The target is a YdhG-like domain-containing protein from Burkholderiales.

Target sequence: MSKTVPTDADVEAYCTAQPEARAADCRALIALMQQVSGHPPKMWGRMVGFGHHHYVYDSGREGDTFEIGFASGAGGKGDISLYLNCDASVNAGLLVQLGKHRHGKGCVYIKRLADVDKSVLAQLCEAALGALRR

Starting minibinder sequence: DDENDPSRSVEHAQAGDIDAPELDRLFRRLIRLIRRARRVPPEDRFLYGLALISLAAAPELSAARRRRARRVARELDRQ

Backbone model:
Amino acid sequence: MSKTVPTDADVEAYCTAQPEARAADCRALIALMQQVSGHPPKMWGRMVGFGHHHYVYDSGREGDTFEIGFASGAGGKGDISLYLNCDASVNAGLLVQLGKHRHGKGCVYIKRLADVDKSVLAQLCEAALGALRR
Amino acid sequence: DDENDPSRSVEHAQAGDIDAPELDRLFRRLIRLIRRARRVPPEDRFLYGLALISLAAAPELSAARRRRARRVARELDRQ
Repeated sequence: MSKTVPTDADVEAYCTAQPEARAADCRALIALMQQVSGHPPKMWGRMVGFGHHHYVYDSGREGDTFEIGFASGAGGKGDISLYLNCDASVNAGLLVQLGKHRHGKGCVYIKRLADVDKSVLAQLCEAALGALRR
Repeated sequence: DDENDPSRSVEHAQAGDIDAPELDRLFRRLIRLIRRARRVPPEDRFLYGLALISLAAAPELSAARRRRARRVARELDRQ
């Protein structure tokens, strides 16, 4: 079985394969996350990831993933899933200001980028990066 | 051990060379494991969610399977 690694697979092709409105949202998310993280976008399988994070859990499980990233549902269906490694107990104030979304402990789910405040989203990304890089 | 290891599930779901039958088997296994668990441990929730969202992005799976993968991933993330 191949170990998951980031690739130079064409991220623009990923965006162009989406319906027009979703492609625009993906391109804007790429610009925002690249700016905030300081890393170029890379394809991690079917997800767009930024940076690199090696995790080791108490169980001894370990692996590699991106620091922050996102995935669009196939064909533009469903939500955009934003992988921020954020916890609502830490980020409650920002999440209340974000706009229309759903969230869990590690993800924020939005339908359209236009539904959220991009400045607040950038701050959420900054918080997630800060927690990982400590 | 390895069959139930969520880190391996993420690796499979993100593998560039995984084919459609393997993706389908992974989907069925993940749903089965999650349904049988009374409570998914916190670290496992995140990793299983990541694997499920990767599957939801896979055009090789049916629309119904992709919708289910998204729904389950969101439910896990909220636990």

All the structures here are computed rather than measured, so read every effect on binding as a prediction.

Under the F46G and A57N variant, interaction with the target is predicted to be strongly disfavored relative to the parent sequence, meaning the best design so far. Binder Phe46, in helix 3, only grazes target Tyr57 and Tyr83, while binder Ala57, further along, rests against target Arg46. With both swaps, the binder has no reliable placement. Glycine may loosen the helix and asparagine may crowd a small site, but we cannot separate the two.

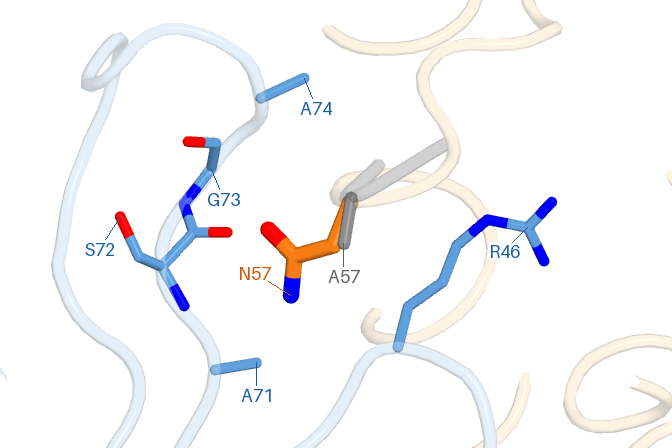
A57N laid onto the parent's pose, with the old side chain gray, the new one orange, and target Arg46 and Ala71 to Ala74 blue. Dashes in these pictures mark polar contacts in a single prediction; the text follows the consensus of the predictions, so the two can differ.

In silico, the E22L variant's affinity declines relative to the parent sequence. Binder Glu22, in helix 2, makes no lasting contact with the target, yet a hydrophobic leucine there leaves the docking uncertain. The contacts do not explain this.

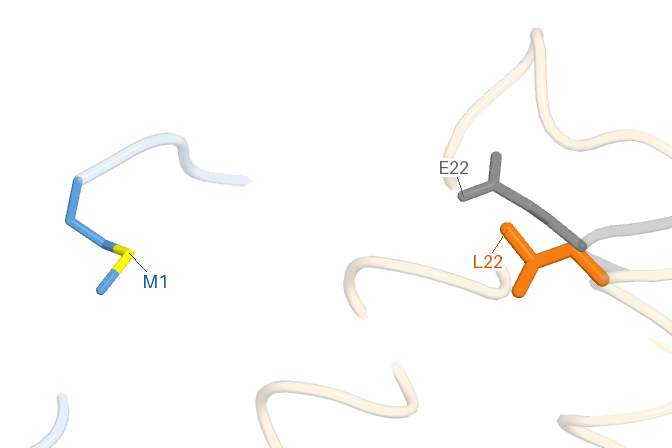
E22L, shown with target Met1.

The E60G variant should, by prediction, bind much less tightly than the parent sequence. Binder Glu60, in the loop between helices 3 and 4, forms a salt bridge with target Arg46. Glycine removes the charge and makes the loop more flexible, and either could be why no clear binding mode survives.

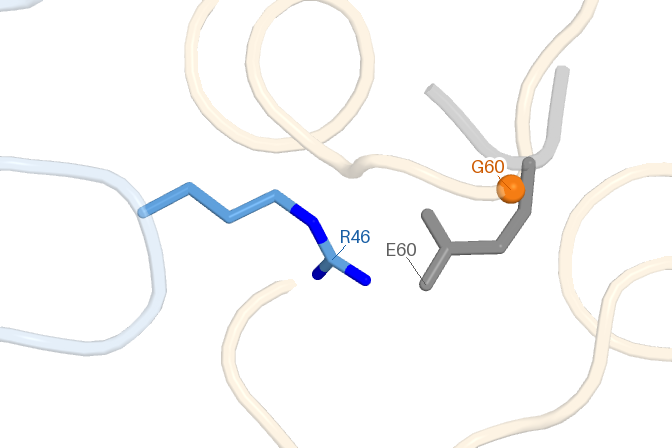
E60G laid onto the parent's pose beside target Arg46.

For the binder carrying A57Q and R70K, the modeled association is disfavored relative to the parent sequence. Binder Ala57 lies against target Arg46, and binder Arg70, in helix 4, against target Gly78; their replacements cannot be placed with confidence. Again a larger polar residue at 57 accompanies a loss, though the shorter reach of lysine could also matter.

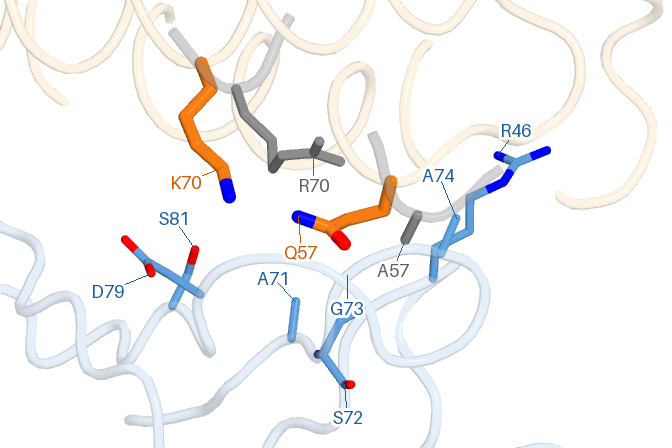
A57Q and R70K with target Arg46, Ala71 to Ala74, Asp79 and Ser81.

D77K in the binder is expected to lower affinity sharply. Binder Asp77, in helix 4, hydrogen-bonds to the target backbone from Gly104 through Cys107 and to target Tyr109. A short carboxylate is well suited to accepting hydrogen bonds from backbone amides and a hydroxyl. Lysine's long, positive side chain cannot do that, which probably explains the poorly defined complex.

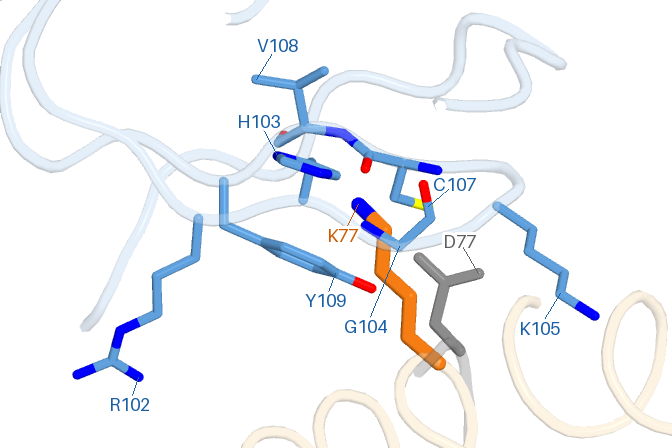
D77K laid onto the parent's pose near target Arg102, Gly104, Lys105, Cys107 and Tyr109.

Under the D44L variant, the interaction is predicted to be disfavored. Binder Asp44, early in helix 3, forms a salt bridge with target Arg61. Leucine offers the arginine no countercharge, a likely reason the binder no longer settles into a clear position.

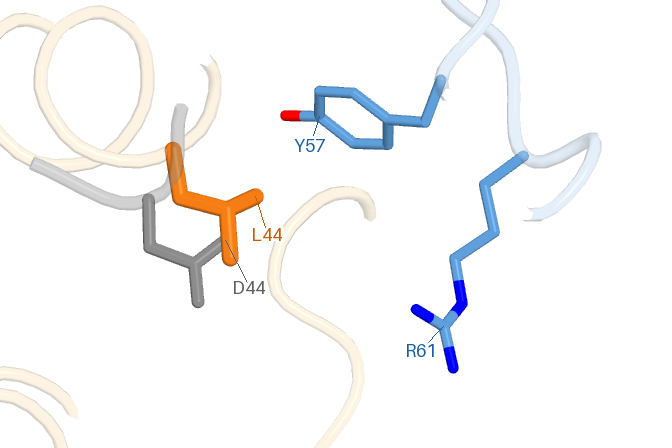
D44L with target Tyr57 and Arg61.

In silico, the S54Q variant's affinity improves over the parent sequence, which is still the starting design. Binder Ser54, in helix 3, scarcely reaches target Arg46 and Met47. Glutamine hydrogen-bonds to the target backbone at Trp44 and Arg46 and lies against Gly45, Arg46 and Met47, so its extra length seems to deliver an amide where serine falls short. Elsewhere, a close approach of like charges, binder Arg45 and target Lys105, disappears. S54Q is carried forward.

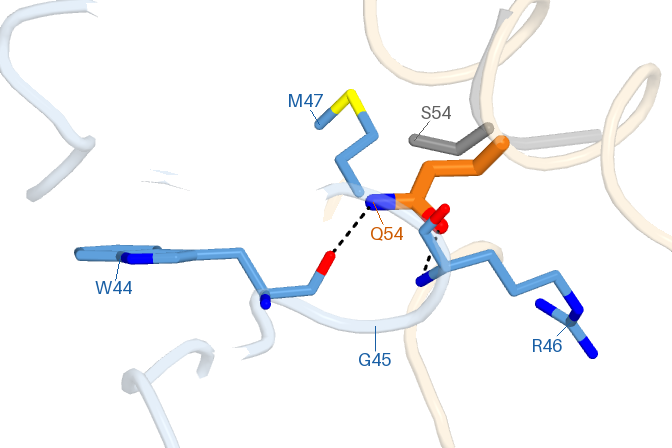
S54Q with target Trp44, Gly45, Arg46 and Met47.

The Q54D and A56Q variant is predicted to bind far less tightly than the new parent sequence. Binder Gln54 bonds to the target backbone at Trp44 and Arg46, and binder Ala56 pairs backbone to backbone with target Ala74. After the swaps, no dependable arrangement emerges. Aspartate is shorter and lacks the amide donor, while glutamine at 56 may obstruct the close approach of the chains; either could be responsible.

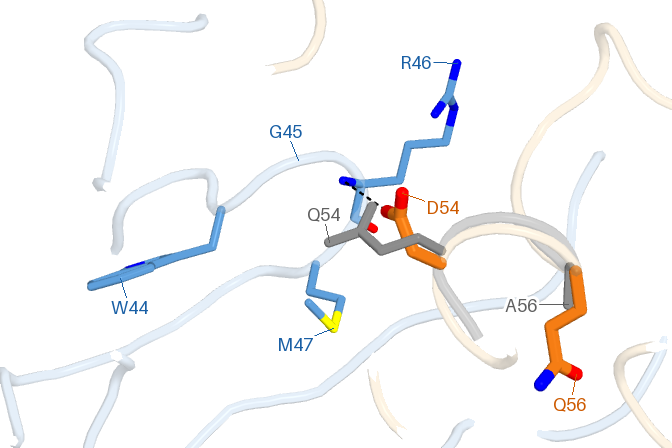
Q54D and A56Q with target Trp44 to Met47.

For the binder carrying E11F, the computed association is strongly disfavored. In the parent sequence, binder Glu11 in helix 1 lies against target Lys3. Phenylalanine puts a bulky neutral ring in place of an acid beside that lysine, perhaps a poorer match, and the docking becomes ambiguous.

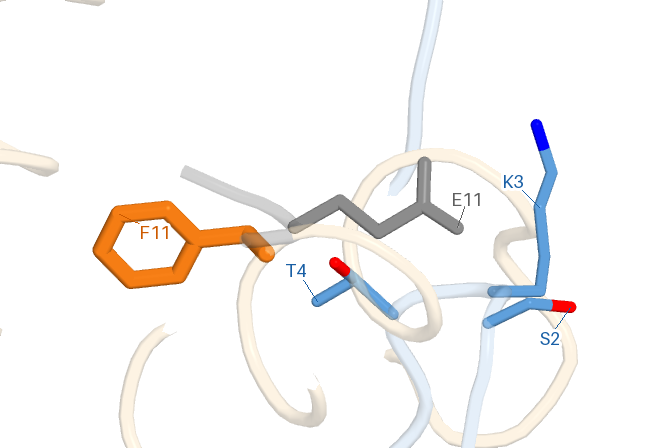
E11F laid onto the parent's pose near target Ser2, Lys3 and Thr4.

E11D in the binder is expected to lower affinity greatly. Aspartate keeps the charge that sat beside target Lys3, yet the binder again finds no convincing position. Charge alone therefore seems insufficient, and glutamate's particular combination of reach, charge and helix preference may be what counts.

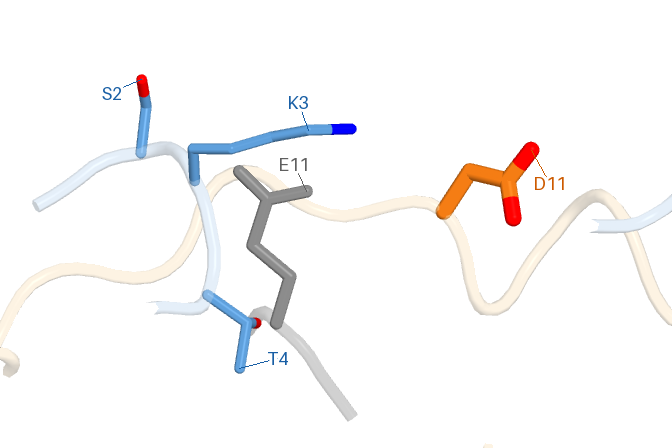
E11D laid onto the parent's pose near target Ser2, Lys3 and Thr4.

Under the D19S and Q54H variant, the interaction is predicted to be heavily disfavored. Binder Asp19 sits in a loop with no persistent target contact, whereas binder Gln54 engages the target backbone at Trp44 and Arg46. The new complex is too uncertain to read. I suspect the rigid histidine ring cannot reproduce glutamine's hydrogen bonds, but D19S may contribute.

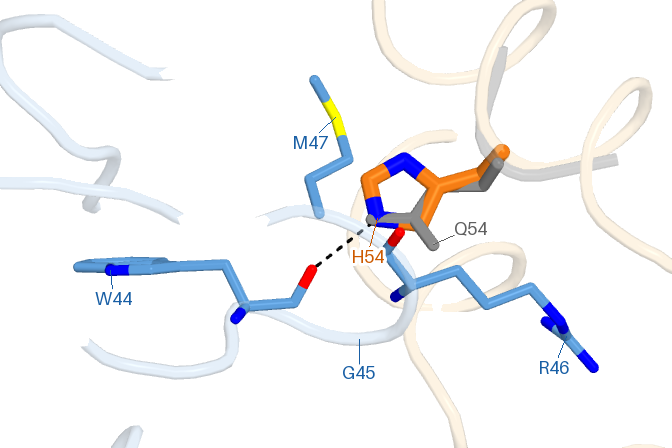
Q54H with target Trp44 to Met47.

In silico, the R66I variant's affinity falls far below that of the parent sequence. Binder Arg66, in helix 4, leans on target Ala74, and with isoleucine the binding mode is unresolved. The shorter, branched side chain may not reach that target loop, although so modest a contact hardly accounts for the size of the loss.

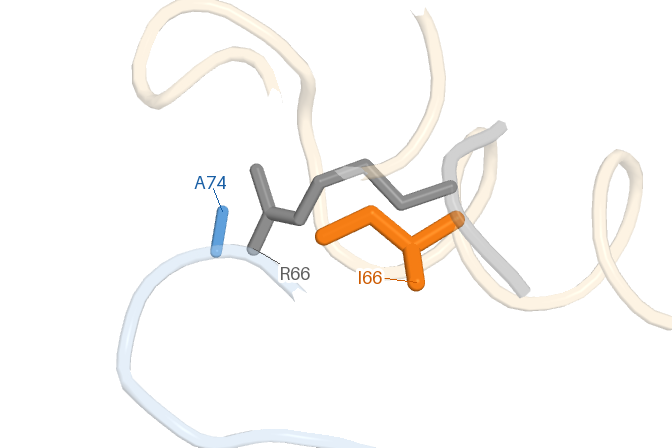
R66I laid onto the parent's pose beside target Ala74.

The E43D variant should, by prediction, bind more tightly than the parent sequence. Binder residue 43, early in helix 3, rests against target Tyr57 both before and after the swap. The acid simply becomes a methylene shorter, and the contacts do not reveal why that helps. E43D joins S54Q in the parent sequence.

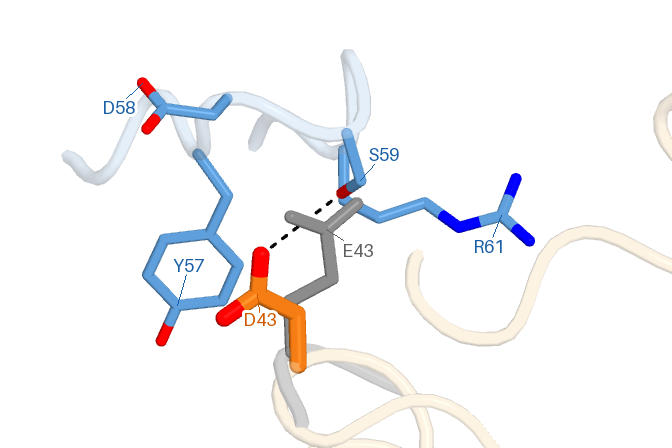
E43D with target Tyr57, Asp58, Ser59 and Arg61.

For the binder carrying G16E, the modeled association is much less favorable than for the parent sequence. Binder Gly16 lies in a loop without a regular partner on the target, so no lost contact explains the uncertain docking. Possibly the loop needs backbone angles that only glycine adopts easily.

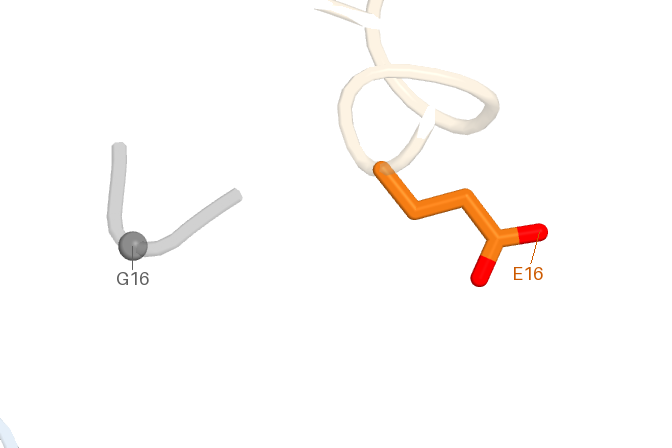
G16E laid onto the parent's pose, with no target residue near enough to draw.

Together, F46M and A73L in the binder are expected to raise affinity. In the parent sequence, binder Phe46 sits against target Tyr83. Met46 hydrogen-bonds to that tyrosine through its backbone and nestles against target Asn85, Cys86, Lys105 and Gly106, suggesting that a flexible chain fits these loops better than a ring. In helix 4, binder Ala73 only brushes target Tyr109, while Leu73 is long enough to pack against it.

The rest of the interface shifts too. Binder Ser7 now meets target Tyr55 and hydrogen-bonds to the backbone of target Glu62, and binder Gln14 trades packing against target Gly45 for a backbone hydrogen bond with it. Binder Ile53 and Gln54 lose their packing against target Tyr83 and Gly45, respectively. Neither swap can be credited alone, and both are carried forward.

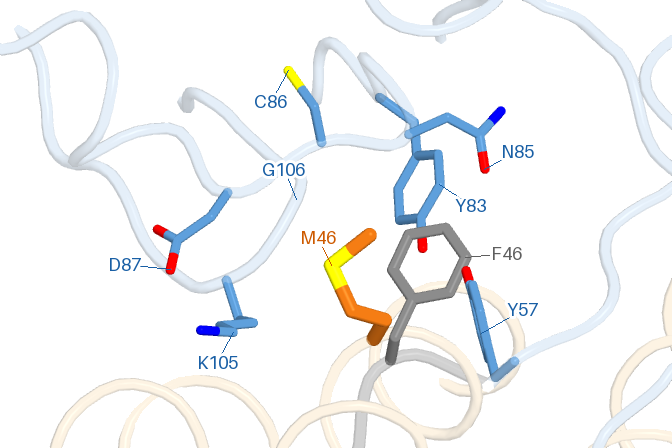
F46M with target Tyr57, Tyr83, Asn85 to Asp87, Lys105 and Gly106.

Under the I53F variant, the interaction is predicted to be strongly disfavored. Binder Ile53, in helix 3, fits against target Met47, Ser81 and Cys107. Phenylalanine is also hydrophobic but yields no well-defined complex, probably because its ring is too large for the space.

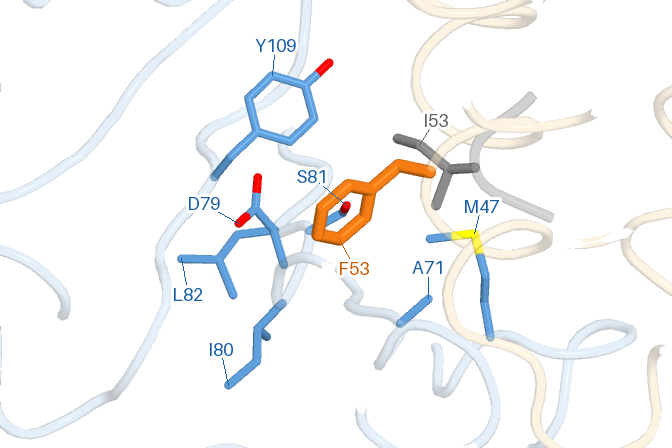
I53F laid onto the parent's pose among target Met47, Ala71, Asp79 to Leu82 and Tyr109.

In silico, the L23E variant's affinity declines steeply relative to the parent sequence. Binder Leu23, in helix 2, makes only glancing contact with target Arg46, and the glutamate variant cannot be reliably positioned despite its complementary charge. The leucine may matter more for holding the binder's own helices together.

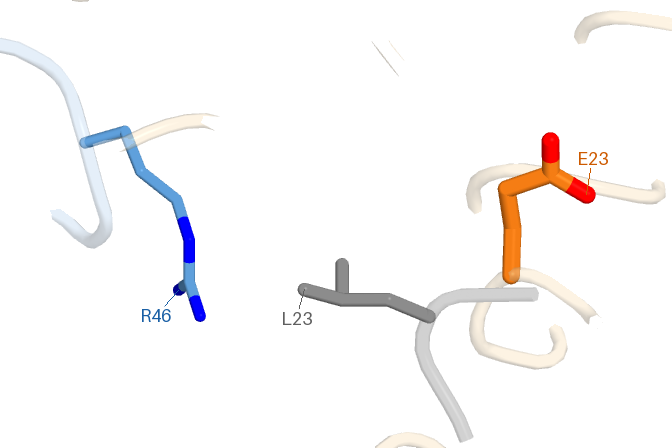
L23E laid onto the parent's pose beside target Arg46.

The best design overall carries E43D, F46M, S54Q and A73L. It is predicted to bind far better than the starting design, with a confidently modeled interface.

Final sequence: DDENDPSRSVEHAQAGDIDAPELDRLFRRLIRLIRRARRVPPDDRMLYGLALIQLAAAPELSAARRRRARRVLRELDRQ

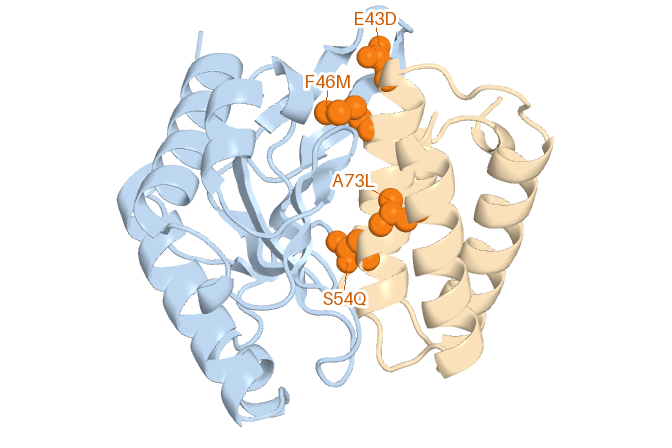
The final complex, with the target pale blue, the binder pale orange and the side chains that differ from the start as orange spheres.

Against this target, the predictions favor a helix 3 bearing medium-sized hydrophobic side chains. Binder Met46 meets the target loops around Asn85 and Lys105, Leu47 meets target Tyr55 and Tyr57, and Leu50 and Ile53 meet target Met47. Beside them, a glutamine at binder position 54 reaches the target backbone at Trp44 and Arg46. On helix 4, they favor Asp77 hydrogen-bonding to target Tyr109, with Leu73, tested only alongside Met46, packed against the same ring.

Around that center, the predictions favor acids facing the target's arginines: binder Asp5 and Asp44 for Arg61, and binder Glu60 for Arg46. Length matters as well as charge, with aspartate preferred at binder position 43 and glutamate at 11. They disfavor removing the acid at 44 or 60, reversing the charge at 77, an aromatic ring at 53 and, less certainly, larger polar residues at 56 or 57. They also favor keeping binder Arg66, along with Gly16, Glu22 and Leu23, which appear to matter despite little or no contact with the target.